Substitutions in a minibinder against a bacterial THUMP domain

A phenylalanine on a helix of the target lay at the centre of this site, an aromatic ring among mostly polar and charged neighbours. The target was the THUMP domain of ribosomal RNA large subunit methyltransferase K/L from Pasteurella multocida. Every structure and binding effect described here was predicted by computation rather than measured.

Target sequence: TQYRVLLWTRLASRILLPIVTCKVYSDLDLYSAVVGQNWLDYFDEKAHFMVDFNGTNREIRHTQFGAMRVKDGIVDYFERVGKPRPNVDKSQPDIRIHAYLNREELVISLDL

Starting minibinder, 75 residues: HSRREELEREIEEVEEEKSKYINEIYNLHNLLMKDGHKLSDEEILAIKIRIGELDDKVDALEERKRKLEEELAQQ

Predicted starting complex, target first:
């Protein structure tokens, strides 16, 4: 709730709250980077989320595949910490996850 | 239906077909990640070859989509 107040005060431009920056050389690297984040710091299992994945490289050849893997990591995090799985919802998400892959550099952010 | 509407429908159909192939790619990658230690070298190679074939199909559909989008922009 408190993060929503901060988000609204920054409406002048697109605001990305960085979550992780890492190197991705494989399918497993992408998944591991995502599942390793403390997603409860950002939203709880009742929130609907969606993933917008941009960019590709030699190992992550398709943005849809990248998006699916990010979704897997987030959902598996919640399961690991004993919470219900959050819903993925592209039409009316509460939380928008932005992932940008340029070569081996991955940046994951909350898209405010 | 106008030409614009025909192009938009064709683009949607391309996206649906592309999504089917990417789902198959996803399932094959999951097979390698979860069960690869149980597979022979020959089985792993066959899976990687199939992934490559599916990647080629997606590439062809992306090219077809690009051409449709170029034509749509001219409408």

The binder's first helix ran across target Gln64, Phe65 and Arg69, while its second met a target loop bearing Arg61 and His62. Each variant was compared with the parent sequence, meaning the best design up to that point.

The first variant changed binder Tyr26 to Leu. This first-helix tyrosine rested against target Phe65, Met68, Arg69 and Asp72, and hydrogen-bonded to the aspartate. The variant ranked worse and could not be placed confidently on the target. Leucine probably lacked both the ring's reach and its polar tip.

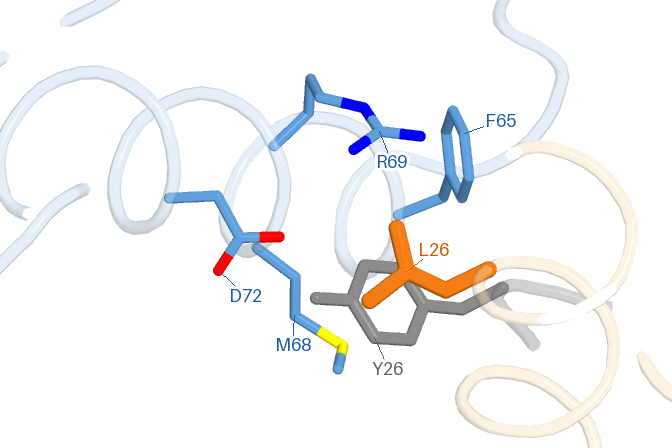
Tyr26 to Leu, with the old side chain gray, the new one orange, and target Phe65, Met68, Arg69 and Asp72 blue. Here and below, any dashes link polar atoms that lie close in one sampled model; the discussion ignores those that don't recur across predictions.

Binder Lys20 to Arg altered a first-helix residue with no lasting target contact. It scored level with the parent sequence and was not kept. Arginine also stayed free of the target, although binder Ser19 gained a backbone hydrogen bond to target Gln64, and binder Met33 met target Leu28.

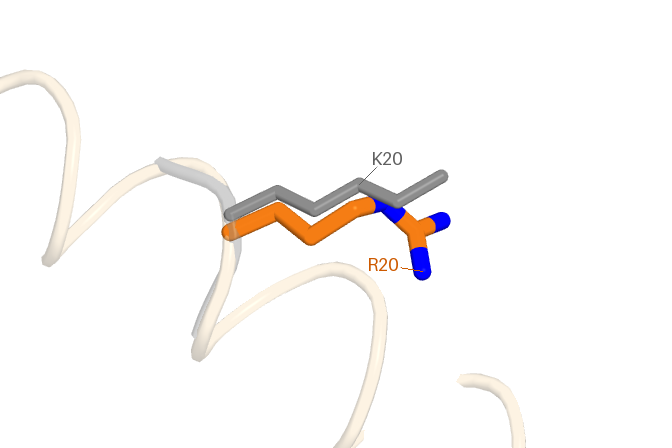
Lys20 to Arg, with no target residue close enough to draw.

Binder His29 to Met replaced a first-helix ring that leaned on target Phe65. This variant was predicted to bind worse. Methionine still touched Phe65 and also reached target Asp27, but a flexible, nonpolar chain may have suited that partly charged spot less well than histidine.

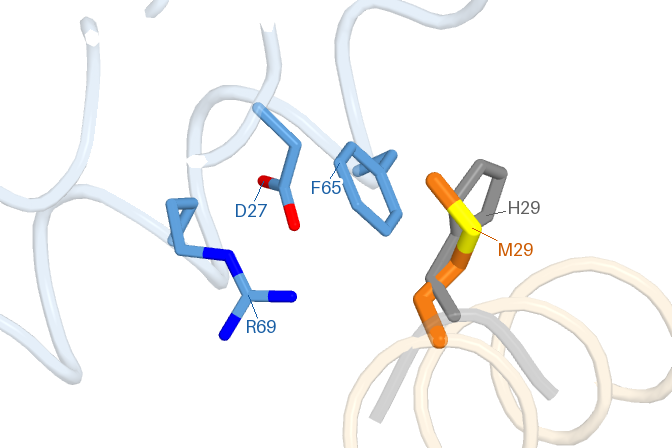
His29 to Met, beside target Asp27, Phe65 and Arg69.

In the second helix, binder Val58 to Ala shortened a side chain lying against target His62. The ranking hardly moved, and valine stayed. Alanine only grazed His62, while binder Met33 gained contact with target Arg69. The valine contact seemed to contribute little.

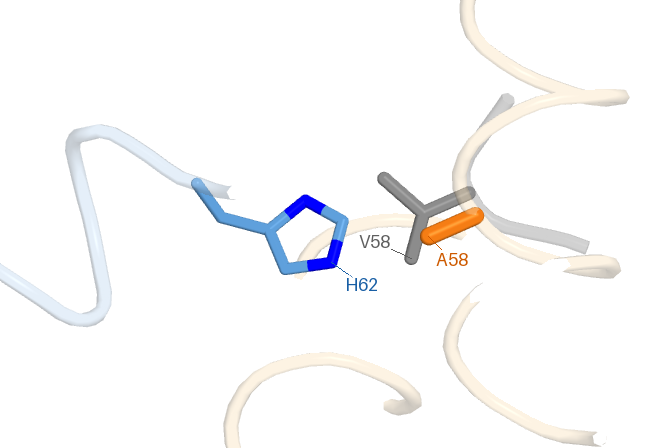
Val58 to Ala, beside target His62.

Binder Asp55 to Phe replaced a second-helix residue that lay against target Arg61, formed a salt bridge with it and hydrogen-bonded to target His62. The variant scored far below the parent sequence. No reliable bound arrangement emerged, plausibly because a bulky ring without hydrogen-bonding groups fitted this polar loop poorly.

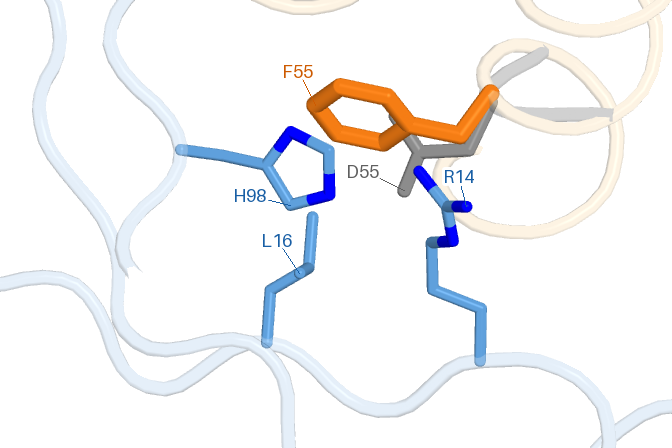
Asp55 to Phe in superimposed binders, with target Arg14, Leu16 and His98.

Binder Arg9 to Lys, early in the first helix, involved no steady target contact. It was predicted to be tolerated, without gain, and was not adopted. Lysine preserved the charge and likewise stayed out of the interface.

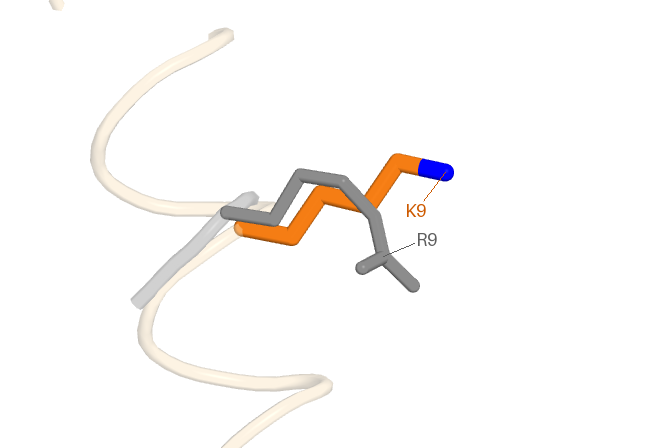
Arg9 to Lys, with no target residue nearby.

Binder Ile22 to Leu reshaped a first-helix side chain nestled against target His62, Gln64 and Phe65. The variant ranked about the same, so isoleucine remained. Leucine kept His62 and Gln64 but lost Phe65. Binder Glu15 replaced Ser19 in hydrogen bonding to Gln64, and binder Tyr26 added hydrogen bonds to target Arg69 and the Met68 backbone, so gains may have offset losses.

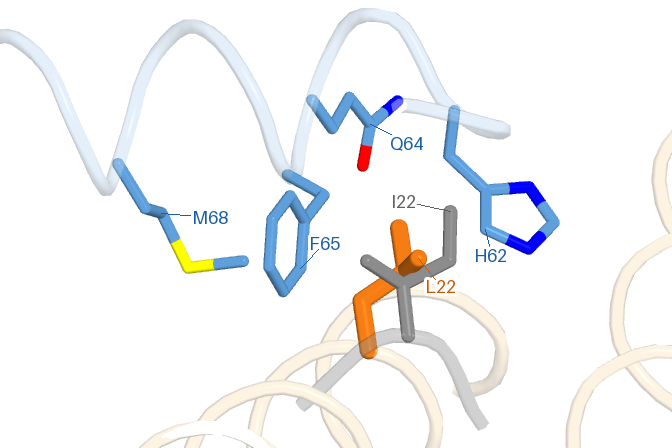
Ile22 to Leu, among target His62, Gln64, Phe65 and Met68.

Binder His29 to Ile again replaced the ring beside target Phe65. It was predicted to be severely damaging. The binder's placement became uncertain. Isoleucine branches close to the backbone and perhaps mimicked a flat, polar ring even less well than flexible methionine had.

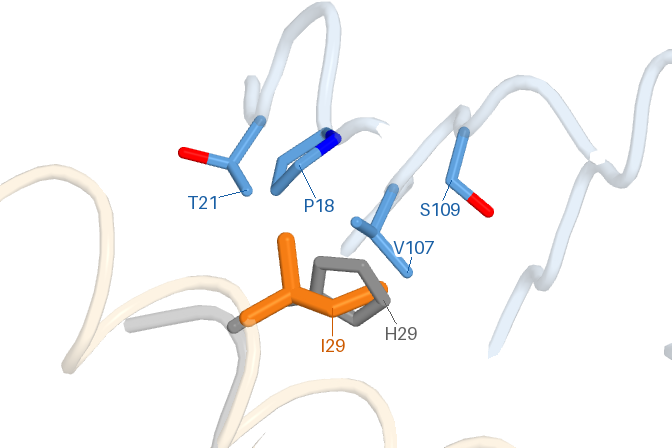
His29 to Ile in superimposed binders, with target Pro18, Thr21, Val107 and Ser109.

The next variant combined binder Asn30 to Tyr and Met33 to Tyr in the first helix. The asparagine hydrogen-bonded to target Arg69, and the methionine brushed target Asp27, Leu28 and Arg69. The pair ranked far worse, yielding no dependable model of the complex. Two large rings may have crowded the area around Arg69, but neither could be blamed individually.

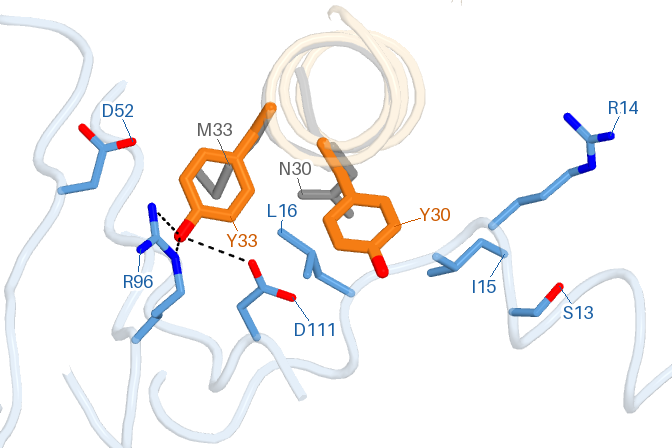
Asn30 to Tyr and Met33 to Tyr in superimposed binders, with target residues including Arg14, Asp52 and Arg96.

Binder Glu42 to Gly and Leu45 to Arg came together near the start of the second helix, where neither original residue held a target contact. The variant scored above the parent sequence and took its place. Neither new residue engaged the target, so their contacts did not explain the gain, and their contributions could not be separated.

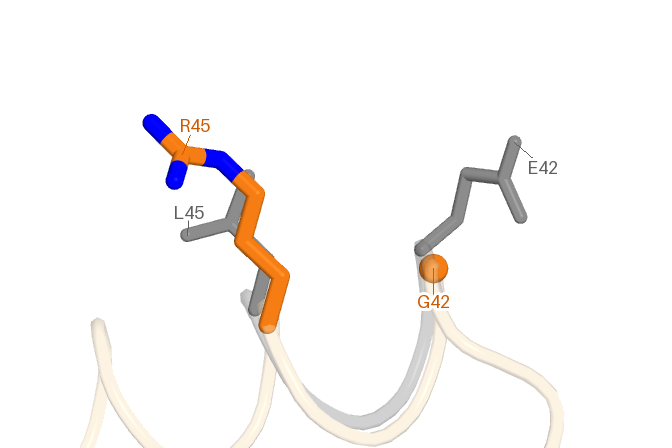
Glu42 to Gly and Leu45 to Arg, with no target residue nearby.

On this new parent sequence, binder His29 to Met once more exchanged the histidine touching target Phe65. It ranked worse. Methionine contacted target Asp27 and Phe65 as before, while binder Ile25 lost its contact with Phe65, suggesting disturbed packing around that ring.

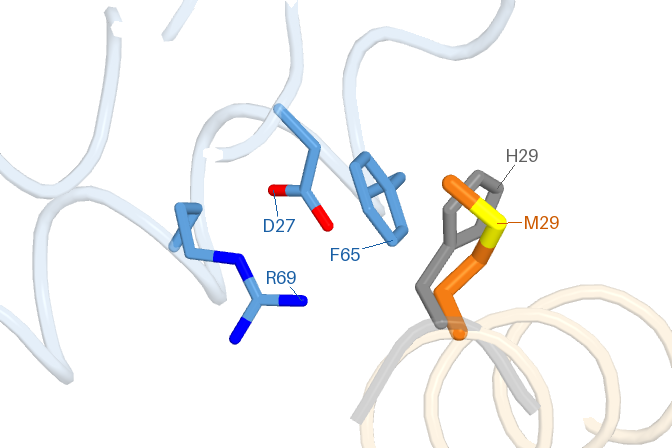
His29 to Met, near target Asp27, Phe65 and Arg69.

Binder Lys20 to Arg was also repeated, the lysine still lacking a steady target partner. This time it scored slightly above the parent sequence and was carried forward. Arginine found no partner either, leaving the small gain unexplained.

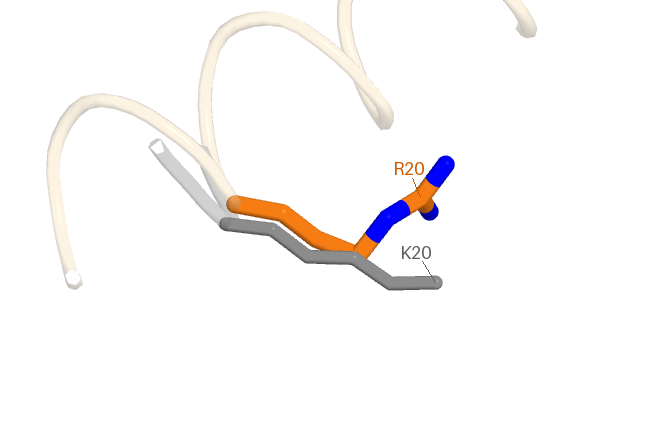
Lys20 to Arg, with no target residue in view.

Binder Asp55 to Gln put a neutral amide in place of the acid that paired with target Arg61 and hydrogen-bonded to target His62. It was predicted to be advantageous and joined the parent sequence. Glutamine gave up the salt bridge but still lay against Arg61 and bonded to His62. Elsewhere, binder Asn23 and Ser19 gained hydrogen bonds to target Gln64, the latter through the backbone, and binder Tyr26 bonded to the target Met68 backbone. A longer polar side chain may have let the first helix settle while preserving the loop contact.

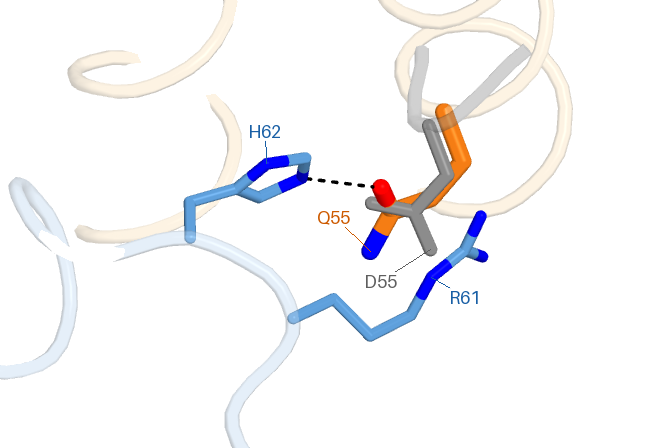
Asp55 to Gln, beside target Arg61 and His62.

Binder Tyr26 to Gln was paired with Lys34 to Arg. The tyrosine spanned target Phe65, Met68, Arg69 and Asp72, while the lysine, farther along the first helix, formed a salt bridge with target Asp76. The variant was predicted to bind far worse. The binder sat differently, with Gln26 making no stable contact and Arg34 only skimming target Gln64. Losing the ring was the likelier cause, given the earlier leucine result.

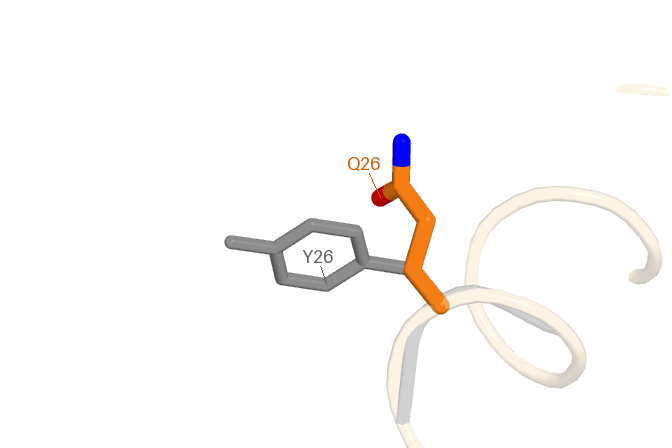
Tyr26 to Gln in superimposed binders, with no target residue in view.

Binder Lys34 to Arg alone then changed the partner of target Asp76. It scored about even and was not retained. Arginine preserved the salt bridge, although binder Met33 lost contact with target Leu28 and Tyr31, and binder Gln55 with target Arg61. Either positive side chain apparently served, which further implicated Tyr26 in the preceding result.

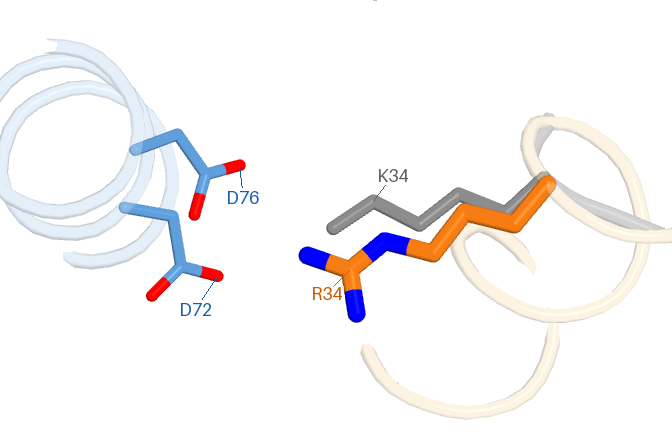
Lys34 to Arg, beside target Asp72 and Asp76.

Binder Ile22 to Met and Gln55 to His changed two neighbours of target His62. The isoleucine also touched target Gln64 and Phe65, and the glutamine target Arg61. The combination ranked far worse, and no trustworthy placement was found. Reshaping both may have spoiled the fit around His62, though neither substitution was tested alone.

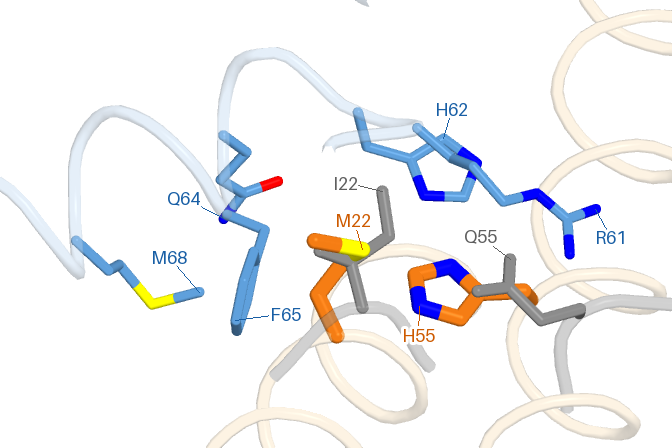
Ile22 to Met and Gln55 to His, with target Arg61, His62, Gln64, Phe65 and Met68.

Binder Lys18 to Leu, at a first-helix position without steady target contact, accompanied Val58 to Ala, where valine rested on target His62. The variant probably ranked worse and was set aside. Leucine made no lasting contact, alanine scarcely reached His62, and binder Glu62 gained a hydrogen bond to that histidine. These contacts offered no clear explanation, particularly as alanine had been tolerated in an earlier parent sequence.

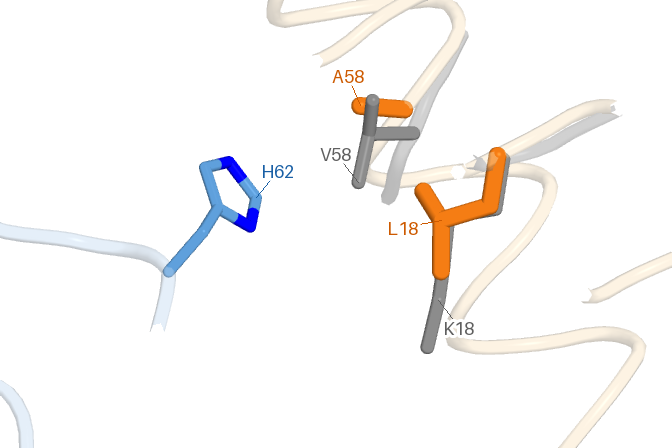
Lys18 to Leu and Val58 to Ala, with target His62.

The best design overall carried Lys20 to Arg, Glu42 to Gly, Leu45 to Arg and Asp55 to Gln. It ranked far better than the start, and its interface was predicted with moderate confidence.

Final sequence: HSRREELEREIEEVEEEKSRYINEIYNLHNLLMKDGHKLSDGEIRAIKIRIGELQDKVDALEERKRKLEEELAQQ

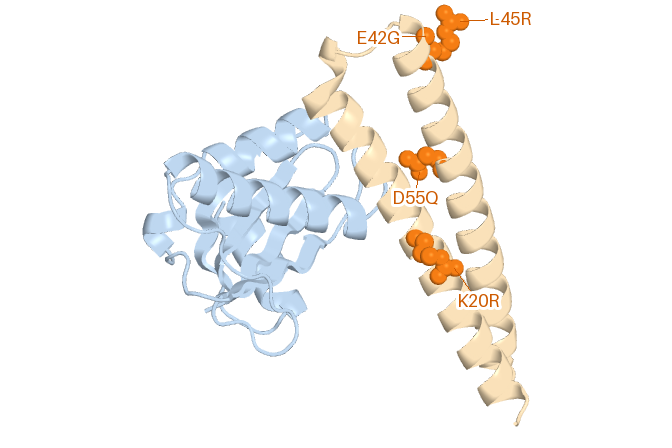
The final complex, with the target pale blue, the binder pale orange and the substituted side chains as orange spheres.

The predictions favored a binder that surrounded target Phe65 with Ile22, Ile25, Tyr26 and His29. Tyrosine at 26 supplied both a broad ring and hydrogen bonds, histidine was preferred at 29, and position 22 accepted isoleucine or leucine. Around this core, binder Ser19 and Asn23 bonded to target Gln64, binder Asn30 bonded to target Arg69, and binder Met33 covered target Leu28 and Tyr31. Either lysine or arginine at 34 paired with target Asp76. At the target's Arg61 and His62 loop, the models preferred a hydrogen-bonding glutamine at 55, with binder Asp59 supplying a salt bridge to Arg61. They also favored Arg20, slightly, and the Gly42 and Arg45 pair, all outside the interface. They disfavored losing the ring at 26, methionine or isoleucine at 29, phenylalanine at 55, paired tyrosines at 30 and 33, and methionine at 22 combined with histidine at 55.